User: The target is a HIT domain-containing protein from Pseudomonadota, and the site is a patch of loops bordered by helix and strand residues. How does my 91-residue minibinder sit on it?

Target sequence: MPPIHAVNTAADFALDPRLENDSALIENLPLCQLRKIYCDDVPWFLLVPRVQNISEITHLSPAQQIQLMSEIADVSARIQKEYTPDKMNIAALGNVVAQLHVHIIGRYHTDAAWPKPIWGIITPRPPA

Starting binder: SERERLLQQIRDAIDELREIARKDPKFREDAQVVARYLYNKVEKPVNAGETLSVDRLRIRLKNARRAIEYFNSGGKSGDEVIAAAIAAYRQ

Co-folded model of the target and the binder:
């Protein structure tokens, strides 16, 4: 029953280029990179666990799942304080980029997608 | 500075919403609600001494301009989104 020594350690982690293209690194948390999506419509952040070959939350160890939820909660609170959104949206989809990444998005009643999820309506605007 | 420029543009947007409320009976109450909401989320904190980030100001300005566009179009542009927002702000 091991906690396996951390297979897929940070040393083996590589960020998917599509995530890198769409966002800037803000901070390294204990488990995740915190990244900010280039977007003027909503405050849109990613948490990307620094674990190789992980595409689902359930591929993380139980301890890592708990740590991920803690980092989601901490980042959500930071966004609520800084941006005063009307609602938070938190989602892990992965249909296009399979590497596990959690979207943490501040939503406004007047944003371009309300009340729908942002998908297909608000998109990243990478710098030229 | 860009922060001060964005803040001035938001003040201008609030003034435009108030003008819409004064001149357009169809949208009077709705424009007043949006103007009050925007004042409370931006100008009131700044008047109380808070420094709001450029990124926060950009987002608020973009949202304000969308509401203004909705009113100026007679409610044709993006009407489902803005109507839902106005209803939520009234509570």
């Amino acid at each position: 029953m091991p906690p396996i020594h951390a297979v897929n350690t940070a040393a083996d982690f590589a960020l998917d280029p599509r995530l890198e293209n769409d966002s800037a690194l803000i901070e390294n948390l204990p488990l995740c990179q915190l990244r900010k999506i280039y977007c003027d419509d909503v405050p849109w952040f990613l948490l990307v666990p620094r674990v190789q070959n992980i595409s689902e939350i359930t591929h993380l160890s139980p301890a890592q799942q708990i740590q991920l939820m803690s980092e989601i909660a901490d980042v959500s609170a930071r966004i609520q304080k800084e941006y005063t959104p009307d609602k938070m949206n938190i989602a892990a989809l992965g249909n296009v980029v399979a590497q596990l990444h959690v979207h943490i998005i501040g939503r406004y009643h007047t944003d371009a997608a309300w009340p729908k999820p942002i998908w297909g309506i608000i998109t990243p605007r990478p710098p030229a | 500075s860009e922060r001060e420029r964005l803040l001035q543009q938001i003040r201008d947007a609030i003034d435009e919403l108030r003008e819409i409320a004064r001149k357009d009976p169809k949208f009077r109450e709705d424009a007043q609600v949006v103007a009050r909401y925007l004042y409370n989320k931006v100008e009131k904190p700044v008047n109380a001494g808070e420094t709001l980030s450029v990124d926060r100001l950009r987002i608020r300005l973009k949202n304000a301009r969308r509401a203004i566009e909705y009113f100026n179009s007679g409610g044709k542009s993006g009407d489902e989104v803005i109507a839902a927002a106005i209803a939520a702000y009234r509570q």

Reply: Every structure and outcome here is computed, with binding judged from modelled complexes rather than measured. The binder's third helix makes most of the contacts, reaching the target's acidic Asp40 and Asp41, aromatic Tyr83 and Tyr108, and the loop around Thr110. Its fourth helix lies against target His109 and Thr110, and its second helix reaches target Asp86.

User: What happens with Arg60 to Phe and Arg66 to Asn in the binder?

Reply: The mutant comes out behind in the prediction, so the starting sequence remains the working design. On the third helix, Arg60 hydrogen-bonds to target Thr84 and rests on Tyr108, while Arg66 bonds to the backbone of target Thr110 and touches Ala112. The mutant cannot be placed reliably, so its contacts are unknown, and neither swap can be singled out.

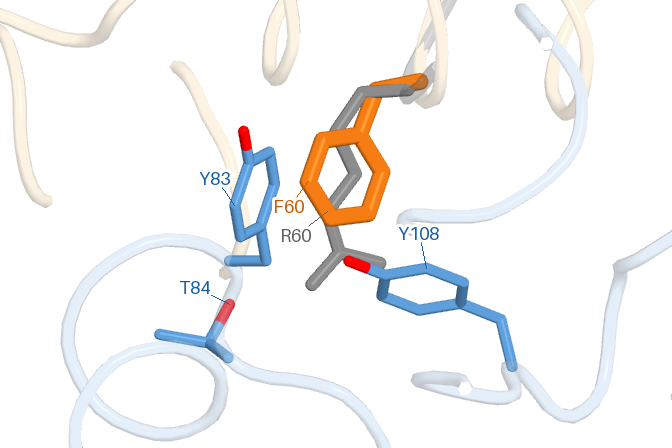
Binder Arg60 to Phe, with the old side chain gray, the new one orange, and target Tyr83, Thr84 and Tyr108 blue. Each close-up shows one of several predicted models, with close polar atoms joined by dashes; the discussion ignores those that don't recur across predictions.

User: What about Arg56 to Leu with Ile82 to Pro?

Reply: Predicted affinity rises, and this becomes the working design. On the third helix, Leu56 keeps arginine's contact with target Tyr83 but gives up its bond to the target Glu82 backbone. Pro82 grazes target Trp114, where isoleucine has no lasting contact. Elsewhere, binder Arg66 gains a salt bridge to target Asp41, while binder Ser53 and Asp55 lose their polar links to target Glu82 and Lys36. Leucine may suit the aromatic surface, and proline the start of the fourth helix, but their contributions cannot be separated.

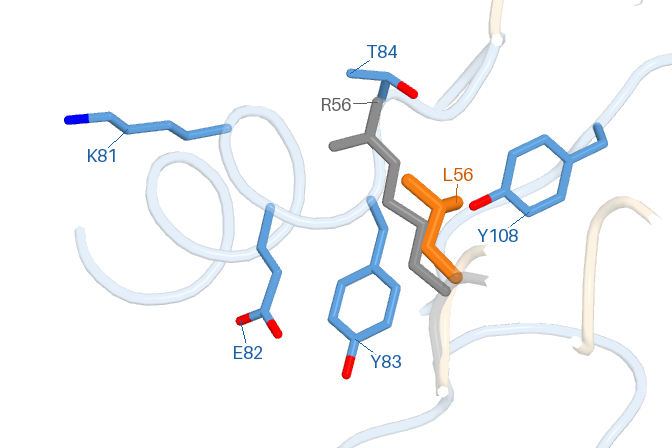
Binder Arg56 to Leu beside target Glu82, Tyr83 and Thr84.

User: And Arg60 to Tyr with Pro82 to Glu?

Reply: That mutant is far inferior by the score and is dropped. It removes Arg60's hydrogen bonds to target Thr84 and Pro82's light touch on target Trp114. With no trustworthy placement for the mutant, the contacts cannot explain the size of the loss.

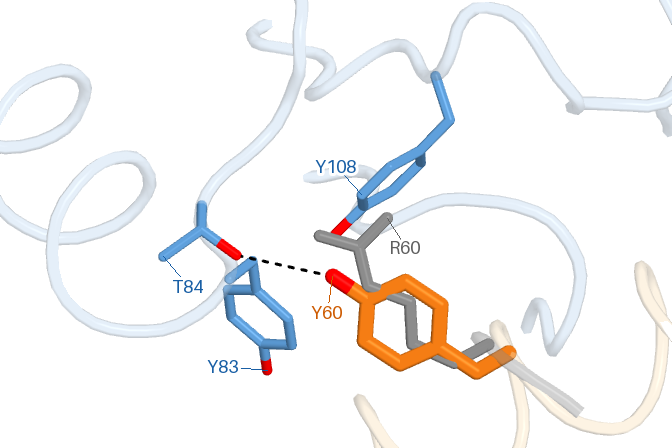
Binder Arg60 to Tyr near target Tyr83, Thr84 and Tyr108.

User: How do Arg66 to Lys and Tyr89 to Arg fare?

Reply: Predicted affinity is lower, so neither is kept. Arg66 pairs with target Asp41, bonds to the Thr110 backbone and lies against Asp111 and Ala112, whereas lysine only brushes Asp41 and Ala112. On the fourth helix, Arg89 loses tyrosine's contact with target His109, and the binder as a whole shifts. Positive charge alone seems insufficient to hold Arg66's contacts, although either swap could contribute.

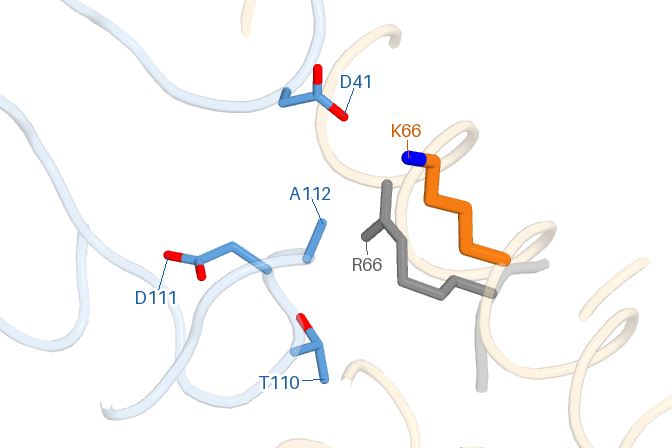
Binder Arg66 to Lys with target Asp41, Thr110, Asp111 and Ala112.

User: What comes of Ile59 to Val with Lys62 to Tyr?

Reply: Predicted affinity falls sharply, and the working design stands. Both sit on the third helix, where Ile59 nestles among target Val42, Pro43, Tyr83 and Tyr108, and Lys62 forms a salt bridge with target Asp41. Valine may underfill that hydrophobic patch, and tyrosine lacks the positive charge, but the mutant has no dependable pose to support either idea.

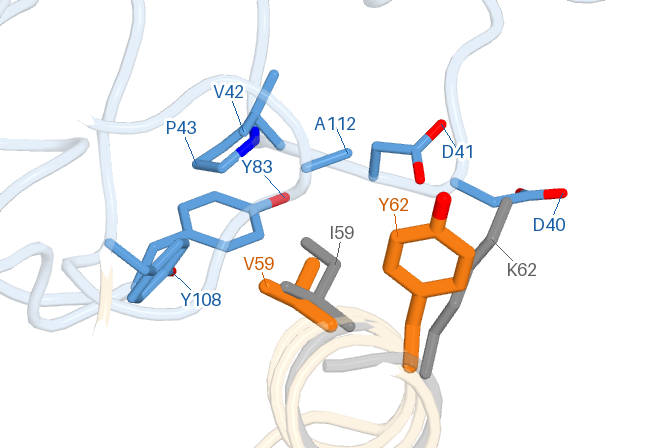
Binder Ile59 to Val and Lys62 to Tyr, overlaid on the earlier pose, near target Asp41, Val42, Pro43 and Tyr108.

User: And Arg66 to Phe alone?

Reply: It comes out behind in the prediction, so arginine stays. The ring still touches target Ala112 but loses the salt bridge to Asp41 and the bond to the Thr110 backbone. This single swap suggests that those polar interactions are worth more here than a hydrophobic contact.

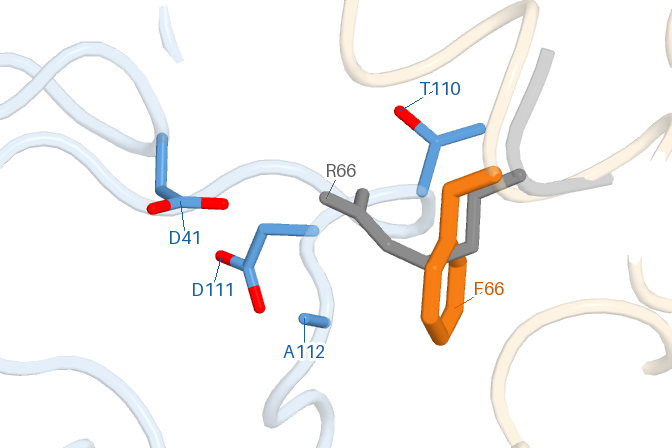
Binder Arg66 to Phe beside target Asp41, Thr110 and Ala112.

User: What does Ala85 to Met do?

Reply: Predicted affinity falls, and alanine is retained. Ala85, on the fourth helix, sits against target Trp114. Methionine may be too long for that space, though the mutant's placement is too uncertain to show a clash.

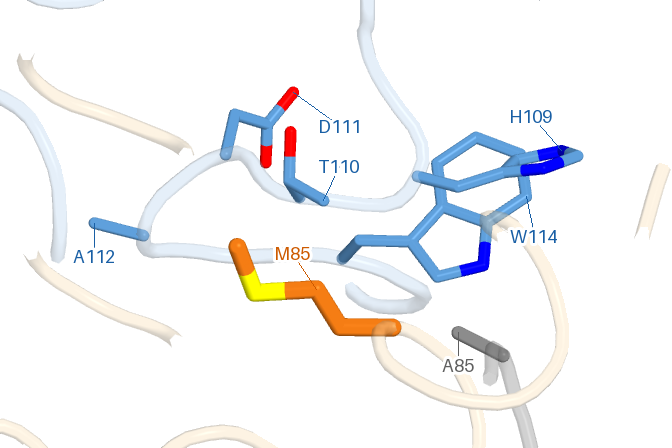
Binder Ala85 to Met, overlaid on the earlier pose, near target His109, Thr110 and Trp114.

User: How about Tyr37 to Gly with Ser53 to Asp?

Reply: This mutant comes out far behind in the prediction and is set aside. Tyr37, on the second helix, hydrogen-bonds to target Asp86 and leans on Thr110, while Ser53, in a loop, just reaches target Glu82. Glycine removes the side chain and can loosen a helix, and aspartate could repel Glu82. Both explanations are tentative, since no reliable pose emerges.

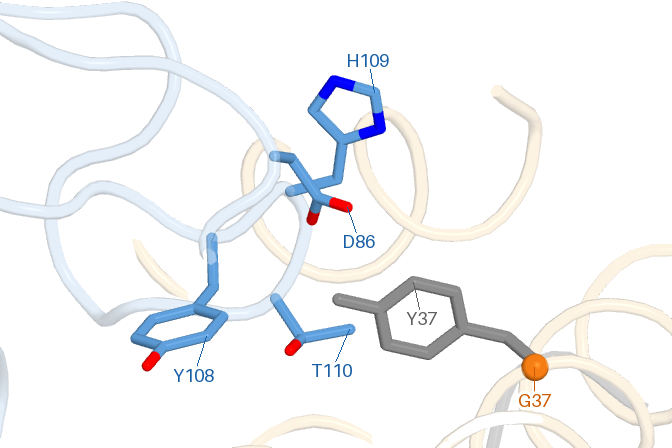
Binder Tyr37 to Gly, overlaid on the earlier pose, near target Asp86, Tyr108 and Thr110.

User: What happens with Ile59 to Leu?

Reply: The mutant is inferior by the score, so isoleucine stays in the patch formed by target Val42, Pro43, Tyr83 and Tyr108. Leucine is the same size and similarly hydrophobic but branches farther from the backbone, which suggests that shape matters here. Its own contacts are unknown, because the modelled complex is uncertain.

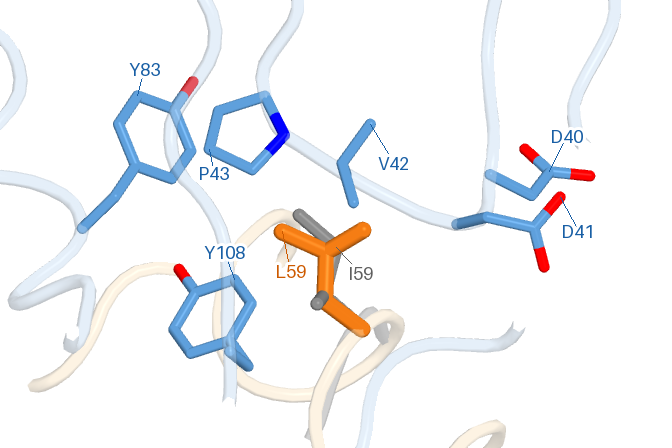
Binder Ile59 to Leu near target Val42, Pro43, Tyr83 and Tyr108.

User: What about Leu38 to Phe with Val81 to Gly?

Reply: Predicted affinity is much higher, and both swaps enter the working design. On the second helix, Phe38 rests against target Thr110, whereas leucine makes no consistent contact. Binder position 81, in a loop, has no stable target contact just before or after the swap, and binder Ala85 loses its contact with target Trp114. The ring may extend the packing and glycine may relax the loop, but neither is tested alone.

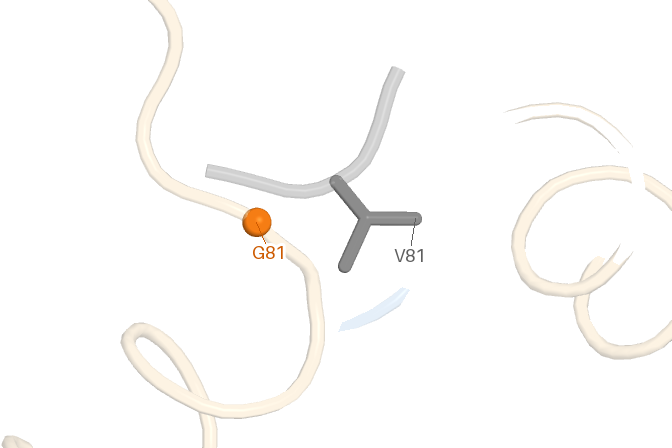
Binder Val81 to Gly, with the old binder overlaid on the new pose and no target residue near enough to draw.

User: And Lys62 to Asn?

Reply: Predicted affinity is lower, and lysine is kept. Lys62 lies against target Asp41 and forms a salt bridge with it, while asparagine instead hydrogen-bonds to the backbone of target Asp40. A shorter, neutral side chain seems a poor exchange for a positive charge beside this acidic loop.

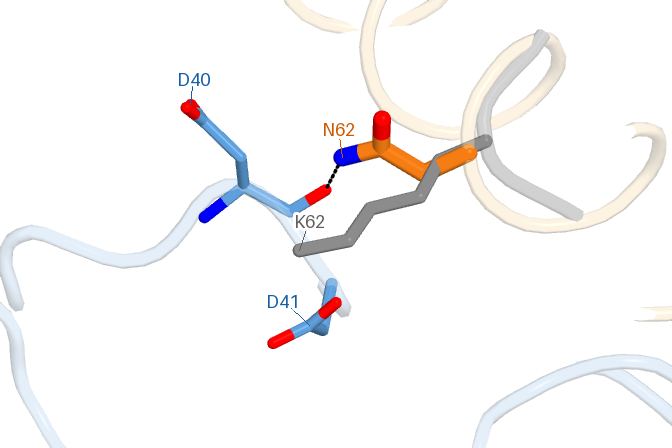
Binder Lys62 to Asn beside target Asp40 and Asp41.

User: How do Phe38 to Tyr and Ile86 to Glu fare?

Reply: They come out far behind in the prediction, and neither is adopted. Tyr38 keeps the ring against target Thr110 and adds a hydrogen bond to it. On the fourth helix, Ile86 also rests on Thr110, but glutamate loses that contact. Putting a charge in place of this hydrophobic packing is a plausible cause, though the added hydroxyl on the ring could carry a cost too.

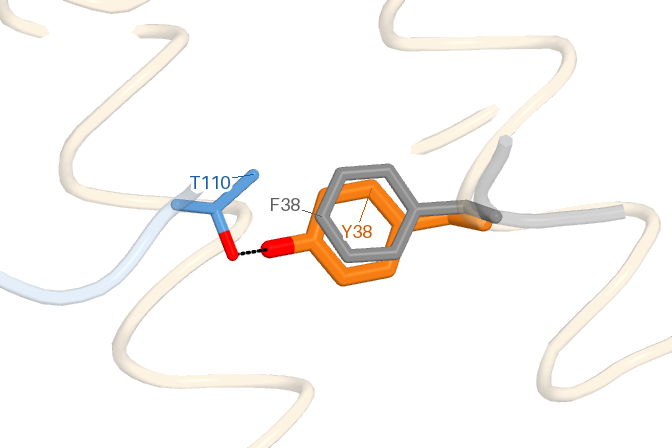
Binder Phe38 to Tyr beside target Thr110.

User: What comes of Tyr37 to Phe with Lys62 to Leu?

Reply: Predicted affinity falls steeply, leaving the working design as it is. Without the hydroxyl, Phe37 cannot hydrogen-bond to target Asp86, and it keeps no lasting contact. Leu62 touches target Asp40 but gives up the salt bridge to Asp41. Binder Lys41 also loses a salt bridge to target Asp86, and binder Phe38 comes off target Thr110. Each swap removes a partner for an acidic residue, so both may contribute.

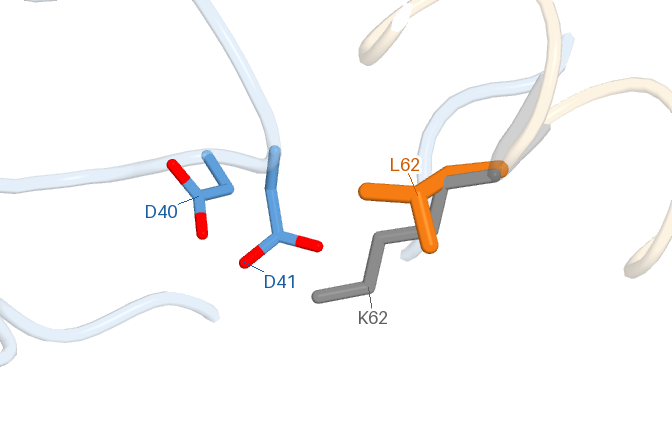
Binder Lys62 to Leu beside target Asp40 and Asp41.

User: And Arg60 to Phe alone?

Reply: It comes out ahead in the prediction and joins the working design. Phe60 keeps the contact with target Tyr108 while giving up arginine's hydrogen bonds to Thr84. Binder Lys41 now bonds to the Thr84 backbone, and binder Asp55 leaves target Tyr83. The ring may suit its aromatic neighbor, with lysine taking over part of arginine's polar role. The earlier losses with Phe or Tyr here may therefore reflect the accompanying swaps, the different surrounding sequence or, for tyrosine, its hydroxyl.

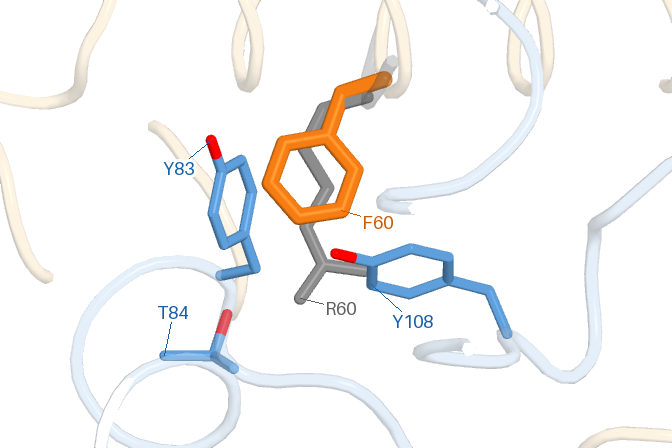
Binder Arg60 to Phe near target Tyr83, Thr84 and Tyr108.

User: How about Asn63 to Gln with Tyr89 to Leu?

Reply: The mutant is about level by the score and is not carried forward. On the third helix, Asn63 touches only target Thr110, while the longer glutamine hydrogen-bonds to Thr110 and the Asp41 backbone and reaches Tyr108 and Asp111. Leu89 keeps tyrosine's contact with target His109, although binder Ala85 loses its own. The extra contacts bring no clear net gain.

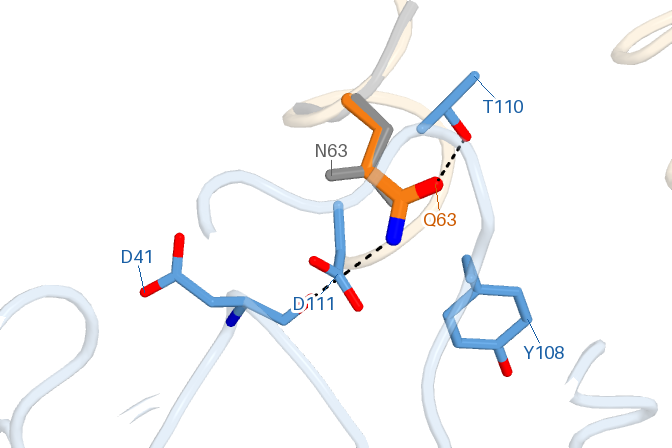
Binder Asn63 to Gln among target Asp41, Tyr108, Thr110 and Asp111.

User: What if Asn63 to Gln comes with Ile59 to Ser?

Reply: Predicted affinity is lower, so both are dropped. Gln63 again bonds to target Thr110 and reaches Tyr108 and Asp111. Ser59 hydrogen-bonds to the target Asp41 backbone but loses isoleucine's packing against Val42, Pro43 and Tyr108. Since glutamine appears tolerated in the previous mutant, vacating the hydrophobic patch is the likelier cause.

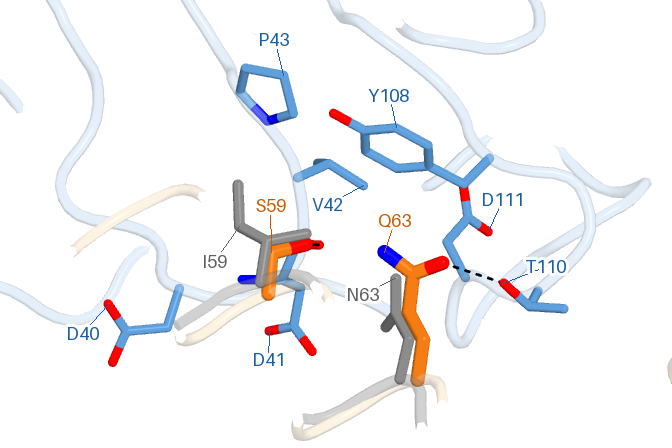
Binder Ile59 to Ser and Asn63 to Gln near target Asp41, Val42, Pro43, Tyr108 and Thr110.

User: What do Arg3 to Gln and Tyr89 to Arg do?

Reply: Predicted affinity is essentially unchanged, and the working design stands. Position 3, on the first helix, makes no consistent target contact with either side chain. Arg89 lies against target His109 as tyrosine does, and binder Ala85 regains contact with target Trp114. Position 89 thus seems tolerant, which points toward Lys66 in the earlier loss involving Arg89, though the surrounding sequence differs.

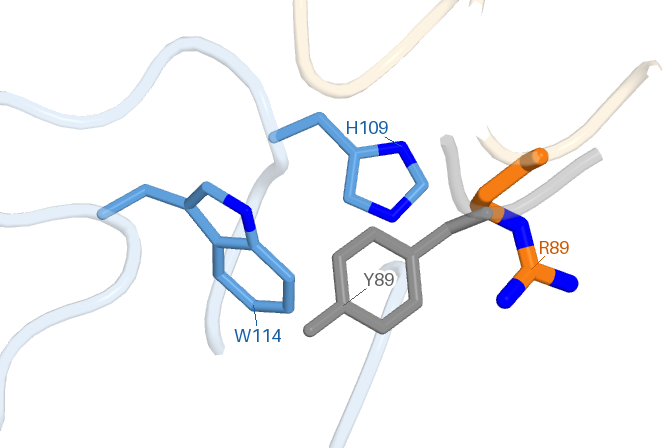
Binder Tyr89 to Arg near target His109 and Trp114.

User: Which design is best overall?

Reply: It is the one carrying Leu38 to Phe, Arg56 to Leu, Arg60 to Phe, Val81 to Gly and Ile82 to Pro. Its predicted affinity is far higher than the starting binder's, and its interface is modelled with confidence.

Final binder: SERERLLQQIRDAIDELREIARKDPKFREDAQVVARYFYNKVEKPVNAGETLSVDLLRIFLKNARRAIEYFNSGGKSGDEGPAAAIAAYRQ

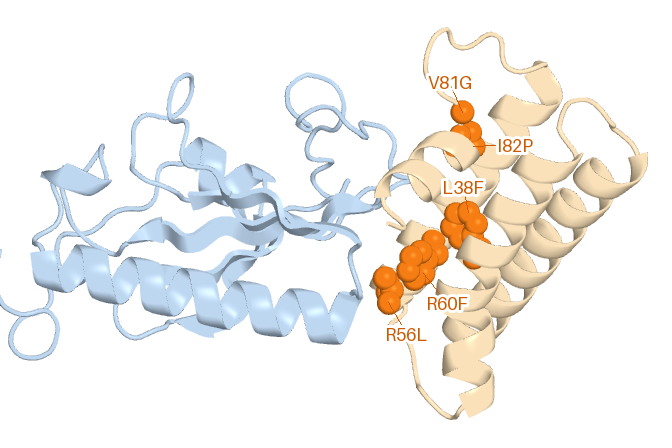
The whole final complex, with the target pale blue, the binder pale orange, and side chains that differ from the start as orange spheres.

User: What does this target want from a binder?

Reply: The predictions favor a hydrophobic center flanked by partners for the target's acidic residues. On the binder's third helix, that means isoleucine at 59 against target Val42, Pro43 and Tyr108, phenylalanine at 60 on Tyr108, and possibly leucine at 56 on Tyr83. Binder Lys62 and Arg66 supply positive charge for target Asp41, with the arginine also bonding to the Thr110 backbone. From the second helix, binder Tyr37 and Lys41 offer a hydroxyl and a positive charge to target Asp86. Hydrophobic binder residues Phe38 and Ile86 cover target Thr110, and the small binder Ala85 fits against target His109.

The predictions disfavor reshaping or shrinking binder Ile59, removing the charge at 62, replacing Arg66 and enlarging Ala85. On the less direct evidence of paired swaps, they also disfavor losing the hydroxyl at 37 or putting glutamate at 82 or 86. Positions 63 and 89 appear more forgiving, and extra hydrogen bonds do not by themselves ensure higher predicted affinity.